# Minibinder mutations against a Luteitalea four-helix bundle protein

Target, a four-helix bundle protein from Luteitalea (possibly one domain of it): MRREIHERAFRLALRVARLRHDPSYVRMVREVVLRQMIRAATSIGANLEEATAAQSRADFASKVAIATKEAREMQYWLRLGREAGLLRDEEWSKLGPEAKEVAQVVSAIARSASRPSVAKLS

Starting binder, 82 residues: MTEREREAIRRFLRLLLGLVGAMEAKHGLGLIDEAVEDFRGEAEAFADRRELSPEAREYLRRRFREAVERMRAAARRRAARS

The target's site combines a hydrophobic patch (Phe60, Val102, Val105, Ile109), a loop around Ala54, and charged residues including Arg57, Glu101, Arg111 and Arg115. The binder faces it with helices 1 and 2 and their connecting loop. Nothing was measured in the lab: structures and outcomes alike are computed.

Each mutant is built from and compared with the reference, the best design so far. Residues are the binder's unless assigned to the target.

Mutant 1. Leu16→Phe, Leu29→Gly, Glu34→Lys and Glu42→Asp together are predicted to be severely damaging. In the reference, Leu16, Leu29 and Glu42 lie against the target's Val105, Ser56/Arg57 and Ala108 respectively, and Glu34 forms a salt bridge with its Arg57. The mutant has no reliable placement. Charge reversal at 34 could contribute, but no mutation is isolated.

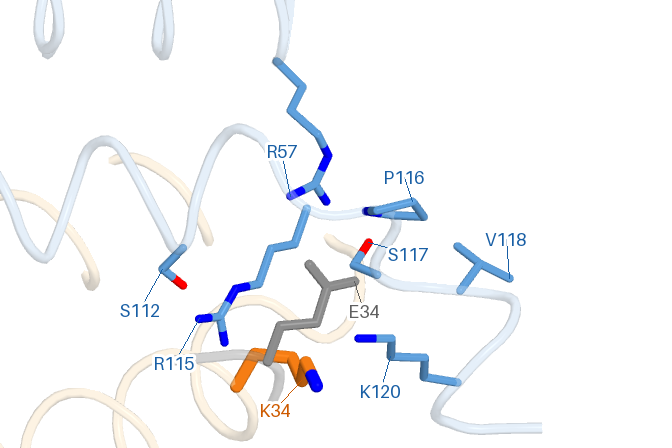
Glu34→Lys near target Arg57 and Arg115, with the old side chain gray, the new one orange and target residues blue. Only one of the repeated predictions is pictured each time, with dashes for its possible hydrogen bonds; the text counts only contacts that most of the models share.

Mutant 2. Leu29→Lys with Asp38→Glu is predicted to be advantageous. Lys29, in the loop, only grazes the target's Arg57. On helix 2, Glu38 keeps aspartate's salt bridge to the target's Arg115, adds one to its Arg111 and hydrogen-bonds to its Ser112. The longer acid's reach is a plausible explanation, though the credit is shared. Both mutations enter the reference.

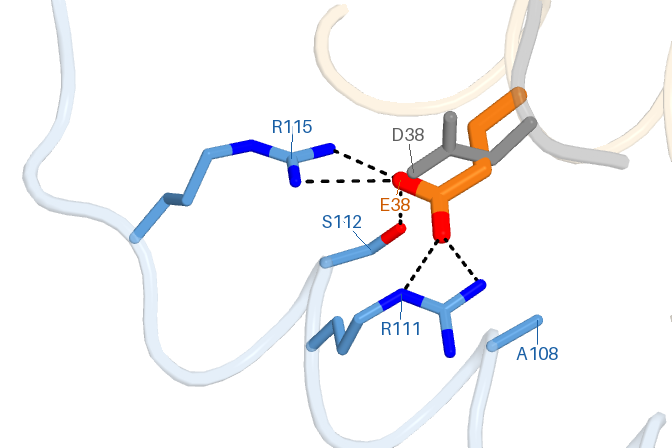
Asp38→Glu with target Arg111, Ser112 and Arg115.

Mutant 3. Combining Phe12→Tyr, Lys26→Pro, Lys29→Gly and Ala35→Val is predicted to be very damaging. Phe12 had rested on the target's Val105 and Lys26 had hydrogen-bonded to its Ala53 backbone, while the other two made only marginal contact. The binding mode becomes uncertain. Proline cannot donate that bond and, together with glycine, may reshape the loop.

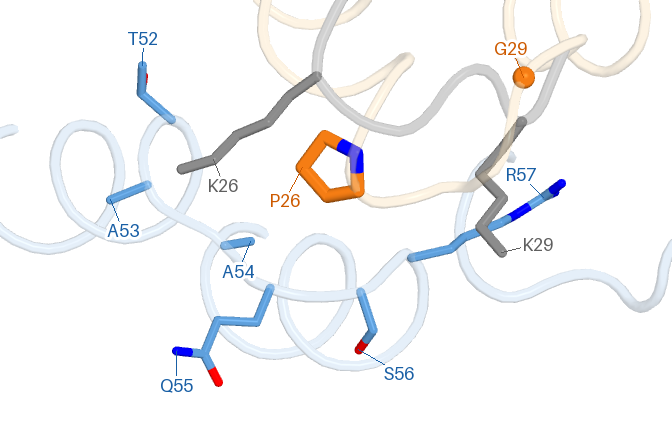
Lys26→Pro and Lys29→Gly, overlaid on the reference pose, beside target Thr52 to Arg57.

Mutant 4. The loop pair Lys26→Arg and Lys29→Leu is predicted to be damaging, and no dependable pose emerges. Leu29 restores the starting residue, while Arg26 keeps the positive charge. Its broad guanidinium may fit poorly where lysine met the target's Ala53 backbone, but either mutation could be responsible.

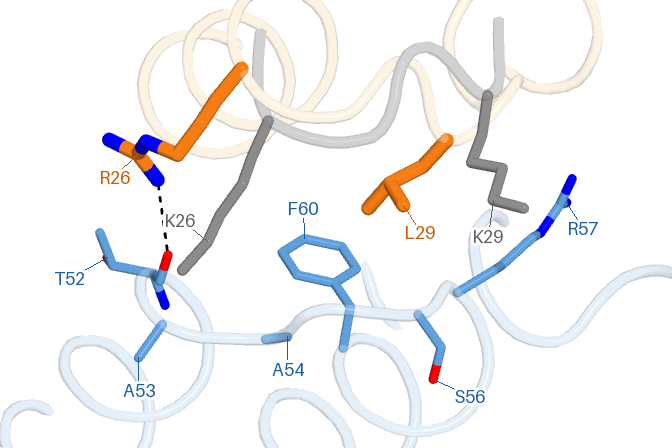
Lys26→Arg and Lys29→Leu near target Ala53, Ser56 and Arg57.

Mutant 5. For His27→Lys with Ala35→Arg, the predicted effect is advantageous. Lys27 gives up histidine's hydrogen bond to the target's Ala54 backbone. Ala35 only brushed the target's Ser112, whereas Arg35 hydrogen-bonds to that serine and to the backbone of target Ser112, Arg115 and Pro116. These bonds may outweigh repulsion from the target's nearby Arg57 and Arg115. Met23 also gains packing on the target's Ser112 and Ala113. Both mutations are kept.

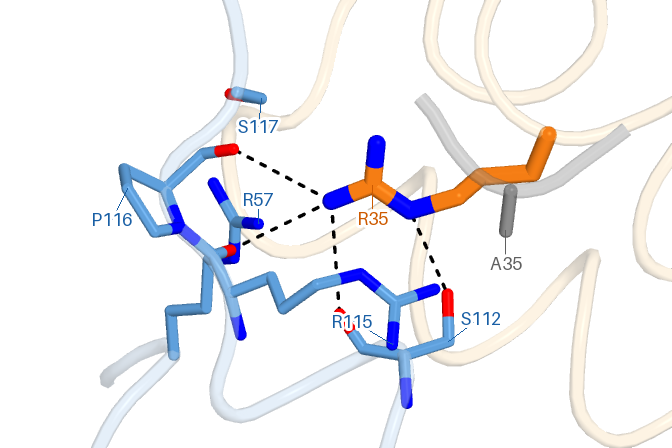
Ala35→Arg with target Arg57, Ser112, Arg115 and Pro116.

Mutant 6. Asp33→Thr is predicted to be tolerated, with essentially no change. Neither side chain makes lasting contact with the target from this helix 2 position. The reference keeps Asp33.

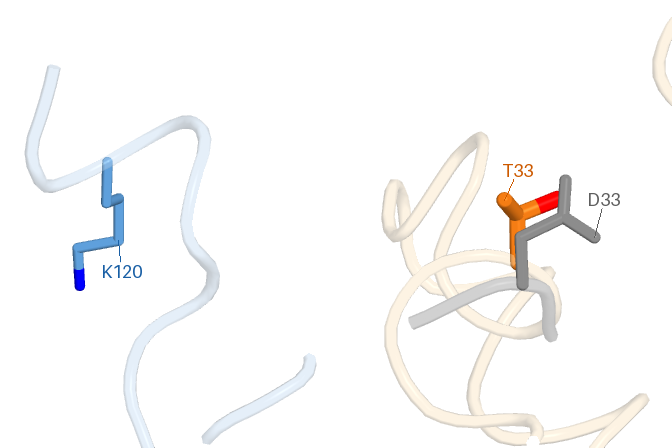
Asp33→Thr near target Lys120.

Mutant 7. Shortening two helix 2 residues, Glu42→Asp and Phe46→Val, is predicted to be highly damaging. Glu42 had packed on the target's Ala108 and paired with its Arg111, and Phe46 had leaned on its Glu101. The mutant cannot be placed with confidence, perhaps because the shorter side chains fall short of these partners.

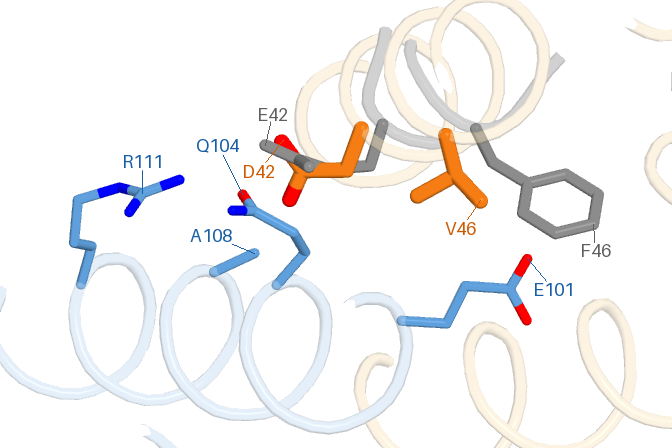
Glu42→Asp and Phe46→Val, overlaid on the reference pose, with target Glu101, Ala108 and Arg111.

Mutant 8. Ala22→Leu, Glu34→Ala, Arg49→Lys and Arg50→Glu are jointly predicted to be severely damaging, leaving the pose unresolved. Leucine might crowd the target's Thr52 and Phe60, which Ala22 just reaches. Ala34 lacks the side chain that met the target's Ser117 and Val118, Lys49 alters a contact with its Lys100 and Gln104, and Glu50 replaces a salt-bridge partner of its Glu101 with a like charge. Any could contribute.

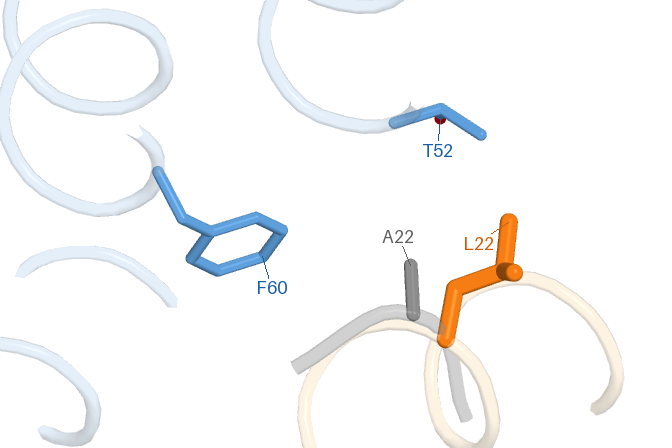
Ala22→Leu, overlaid on the reference pose, with target Thr52 and Phe60.

Mutant 9. Glu51→Gly with Arg63→Glu is predicted to be tolerated, performing about like the reference. These positions, in the second loop and helix 3, have no steady target contact before or after. Neither mutation is adopted here.

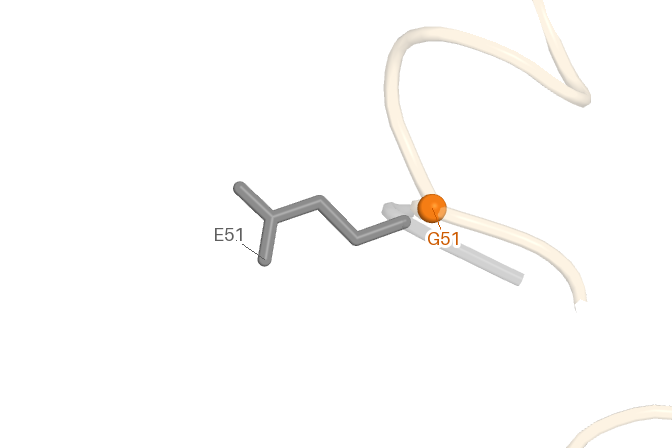
Glu51→Gly, with no target residue close enough to draw.

Mutant 10. Introducing Leu15→Arg and Glu42→Arg is predicted to be very damaging, with no trustworthy complex. Leu15 had packed against the target's Val102 and Val105, a poor environment for a charge. Arg42 would face the target's Arg111, formerly its salt-bridge partner. Both are plausible liabilities.

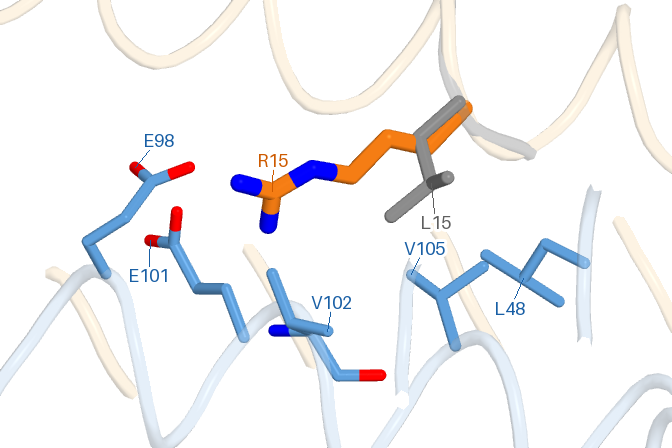
Leu15→Arg, overlaid on the reference pose, near target Leu48, Val102 and Val105.

Mutant 11. On its own, Lys26→Glu is predicted to be strongly damaging. Lys26 hydrogen-bonds to the backbone of the target's Thr52 and Ala54 and packs on its Ala54, Arg57 and Phe60. Glu26 merely skims target residues 54 to 56. The site probably needs a slender, positive donor for its backbone carbonyls, which would also fit the proline and arginine results.

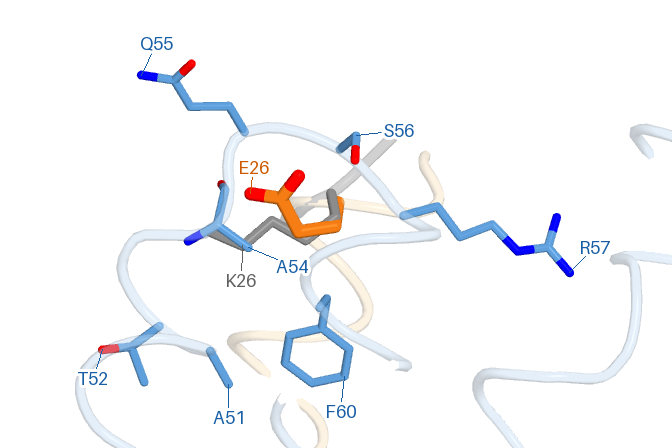
Lys26→Glu with target Thr52, Ala54, Arg57 and Phe60.

Mutant 12. The single mutation Arg35→Leu is predicted to be severely damaging, and the binder loses its defined pose. Leucine's side chain cannot make arginine's hydrogen bonds around the target's Ser112, Arg115 and Pro116. Those bonds appear to matter more than relief from like-charge repulsion.

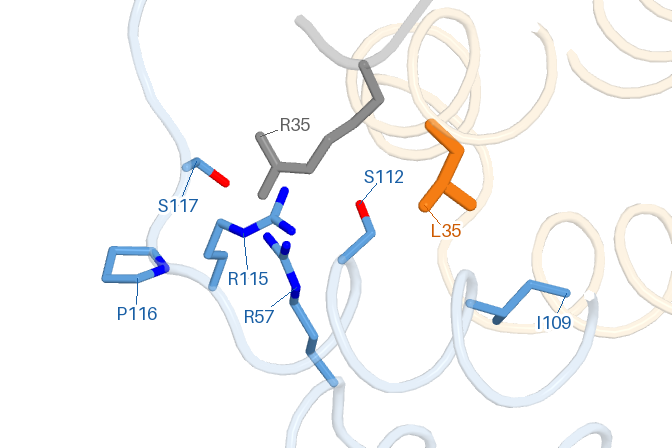
Arg35→Leu with target Ser112, Arg115 and Pro116.

Mutant 13. Leu16→Val plus Glu34→Ala is predicted to be highly damaging. Leu16 had covered the target's Val105, and Glu34 had packed on its Ser117 and Val118 while hydrogen-bonding to the Val118 backbone. No convincing pose remains. Trimming both side chains may loosen two separate parts of the interface.

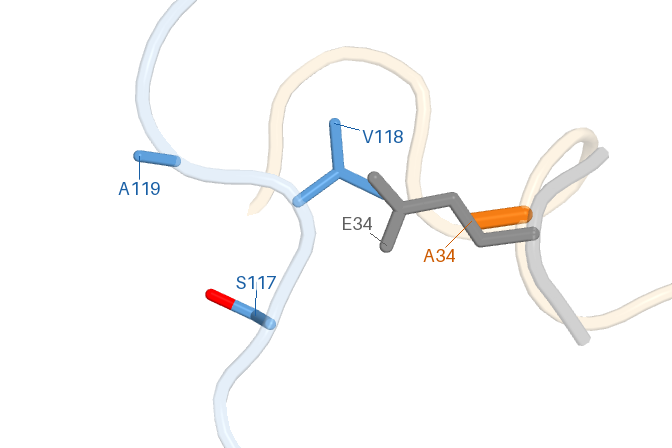
Glu34→Ala with target Ser117, Val118 and Ala119.

Mutant 14. Together, Glu24→Asp, Gly41→Ala, Arg63→Glu and Met71→Leu are predicted to be advantageous. None touches the target steadily before or after, so contacts do not explain the gain. Alanine in place of glycine might stabilize helix 2, but this is untested. All four are carried forward.

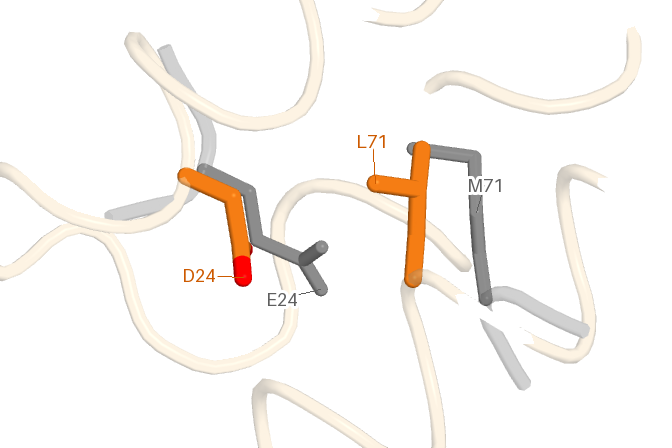
Glu24→Asp and Met71→Leu, with no target residue close enough to draw.

Mutant 15. Lys26→Arg with Glu38→Val is predicted to be very damaging, with no settled placement. Arginine again replaces the lysine bonded to the target's Thr52 and Ala54 backbone, and valine cannot keep Glu38's salt bridge to its Arg115. Their effects cannot be separated.

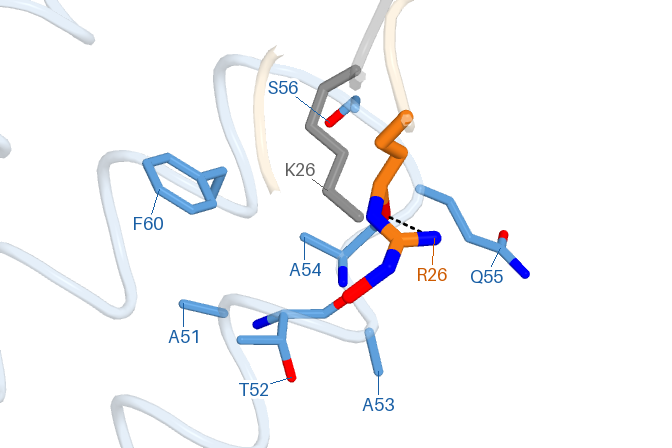
Lys26→Arg near target Thr52, Ala54 and Phe60.

Mutant 16. The set Leu19→Ile, Lys26→Arg, Glu38→Asn and Arg50→Glu is predicted to be severely damaging. Leu19 had packed on the target's Leu48 and Ile109, where isoleucine's branching may fit differently. The Lys26 site is altered again, and the charges pairing with the target's Arg115 and Glu101 are removed and reversed, respectively. The resulting pose is too uncertain to assign a cause.

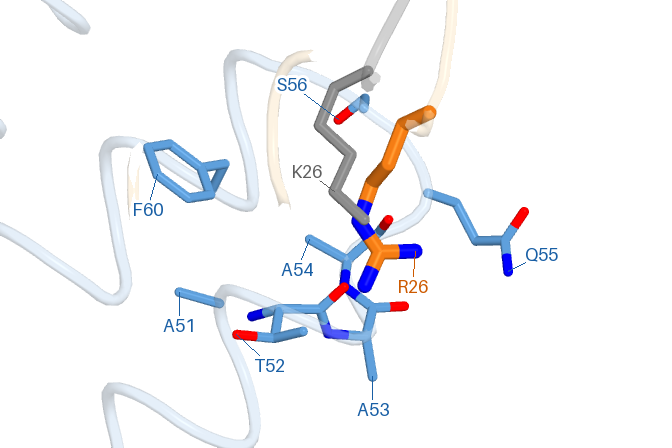
Lys26→Arg, overlaid on the reference pose, near target Thr52, Ala54 and Phe60.

Mutant 17. Arg11→Glu, on helix 1, is predicted to be advantageous. Arg11's salt bridge to the target's Glu98 disappears, as does Arg50's to its Glu101, and Glu11 finds no steady partner. Meanwhile, the backbones of Met23, Lys26 and Lys29 gain hydrogen bonds to the target's Arg57. The benefit may be indirect, through a small shift that seats the loop better. Glu11 joins the reference.

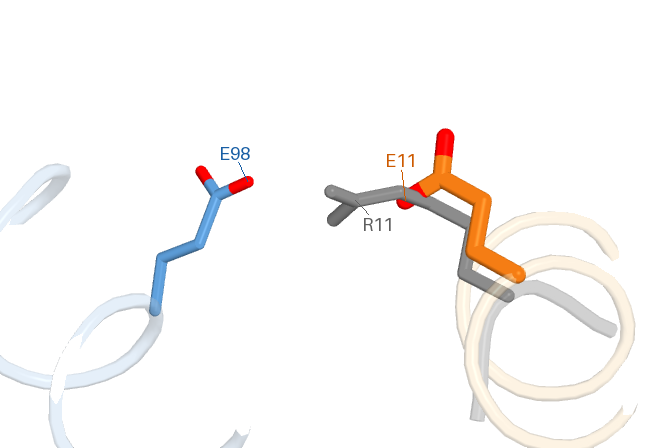
Arg11→Glu with target Glu98.

Mutant 18. Glu34→Asp with Arg35→Glu is predicted to be strongly damaging. Asp34 loses the target's Ser117 and Val118 and only grazes its Arg115. Glu35 forms a salt bridge with the target's Arg57 and still hydrogen-bonds to its Ser112, but lacks arginine's bonds to the target backbone. The backbone bonds from Met23, Lys26 and Lys29 to that Arg57 also vanish. Charge pairing apparently cannot make up for these losses.

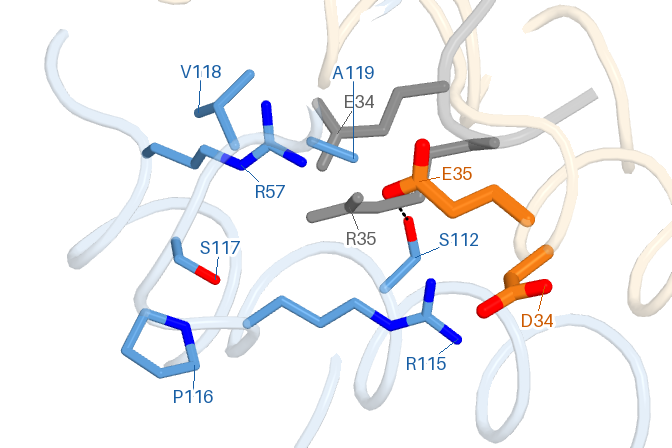
Arg35→Glu and Glu34→Asp with target Arg57, Ser112, Arg115, Ser117 and Val118.

Mutant 19. Leu15→Thr and Glu38→Met are together predicted to be very damaging. Thr15 retains the target's Val105 but no longer reaches its Val102. Met38 lies against the target's Ser112 and Arg115 without glutamate's hydrogen bond or salt bridge. Reduced hydrophobic cover and lost polar pairing may both contribute.

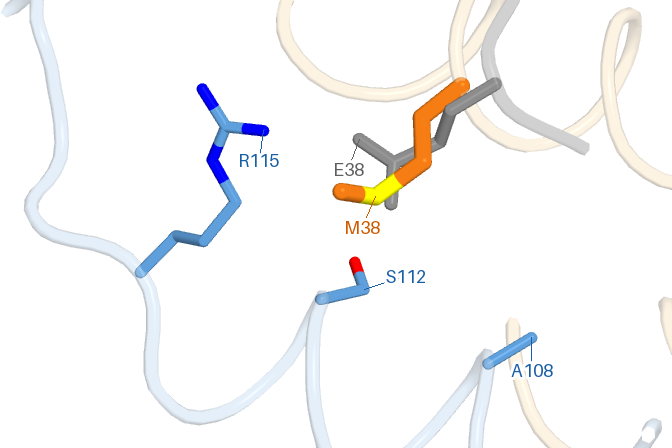
Glu38→Met with target Ala108, Ser112 and Arg115.

The best design is mutant 17, predicted to be far better than the start, with a confidently modelled interface. It carries Arg11→Glu, Glu24→Asp, His27→Lys, Leu29→Lys, Ala35→Arg, Asp38→Glu, Gly41→Ala, Arg63→Glu and Met71→Leu.

Final sequence: MTEREREAIREFLRLLLGLVGAMDAKKGKGLIDERVEEFRAEAEAFADRRELSPEAREYLRREFREAVERLRAAARRRAARS

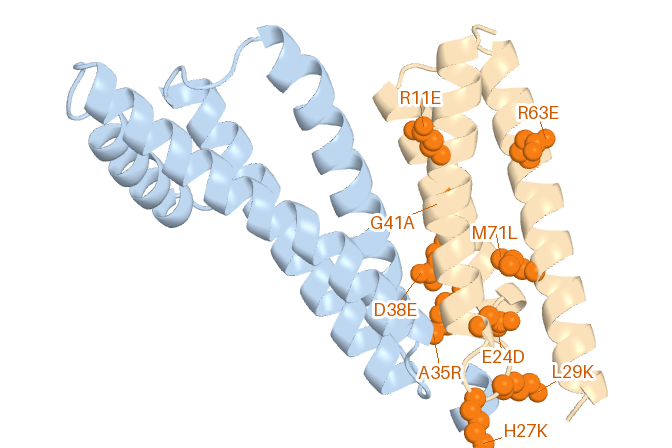
The final complex, with the target pale blue, the binder pale orange and side chains that differ from the start as orange spheres.

Against this target, the predictions favor two hydrogen-bonding anchors, each supported by a single mutation: Lys26 for the backbone around the target's Thr52 and Ala54, and Arg35 for the backbone at its Ser112 and Arg115. They also favor a loop that offers its own backbone to the target's Arg57.

Evidence for the rest comes from contacts and combined mutations. Hydrophobic Phe12, Leu15, Leu16, Leu19, Met23 and Phe39 cover the patch from the target's Val105 and Ile109 to its Phe60. Full-length glutamates at 34, 38 and 42 reach the target's Ser117/Val118, Arg115 and Arg111 respectively, while Phe46 and Arg49 meet its Glu101.

The predictions argue against replacing either anchor, shortening those glutamates or removing their charge, and putting polar or smaller residues on the hydrophobic face. Acids at 26 or 35 fare poorly despite the neighbouring target arginines, so local hydrogen bonding looks a better guide than charge alone.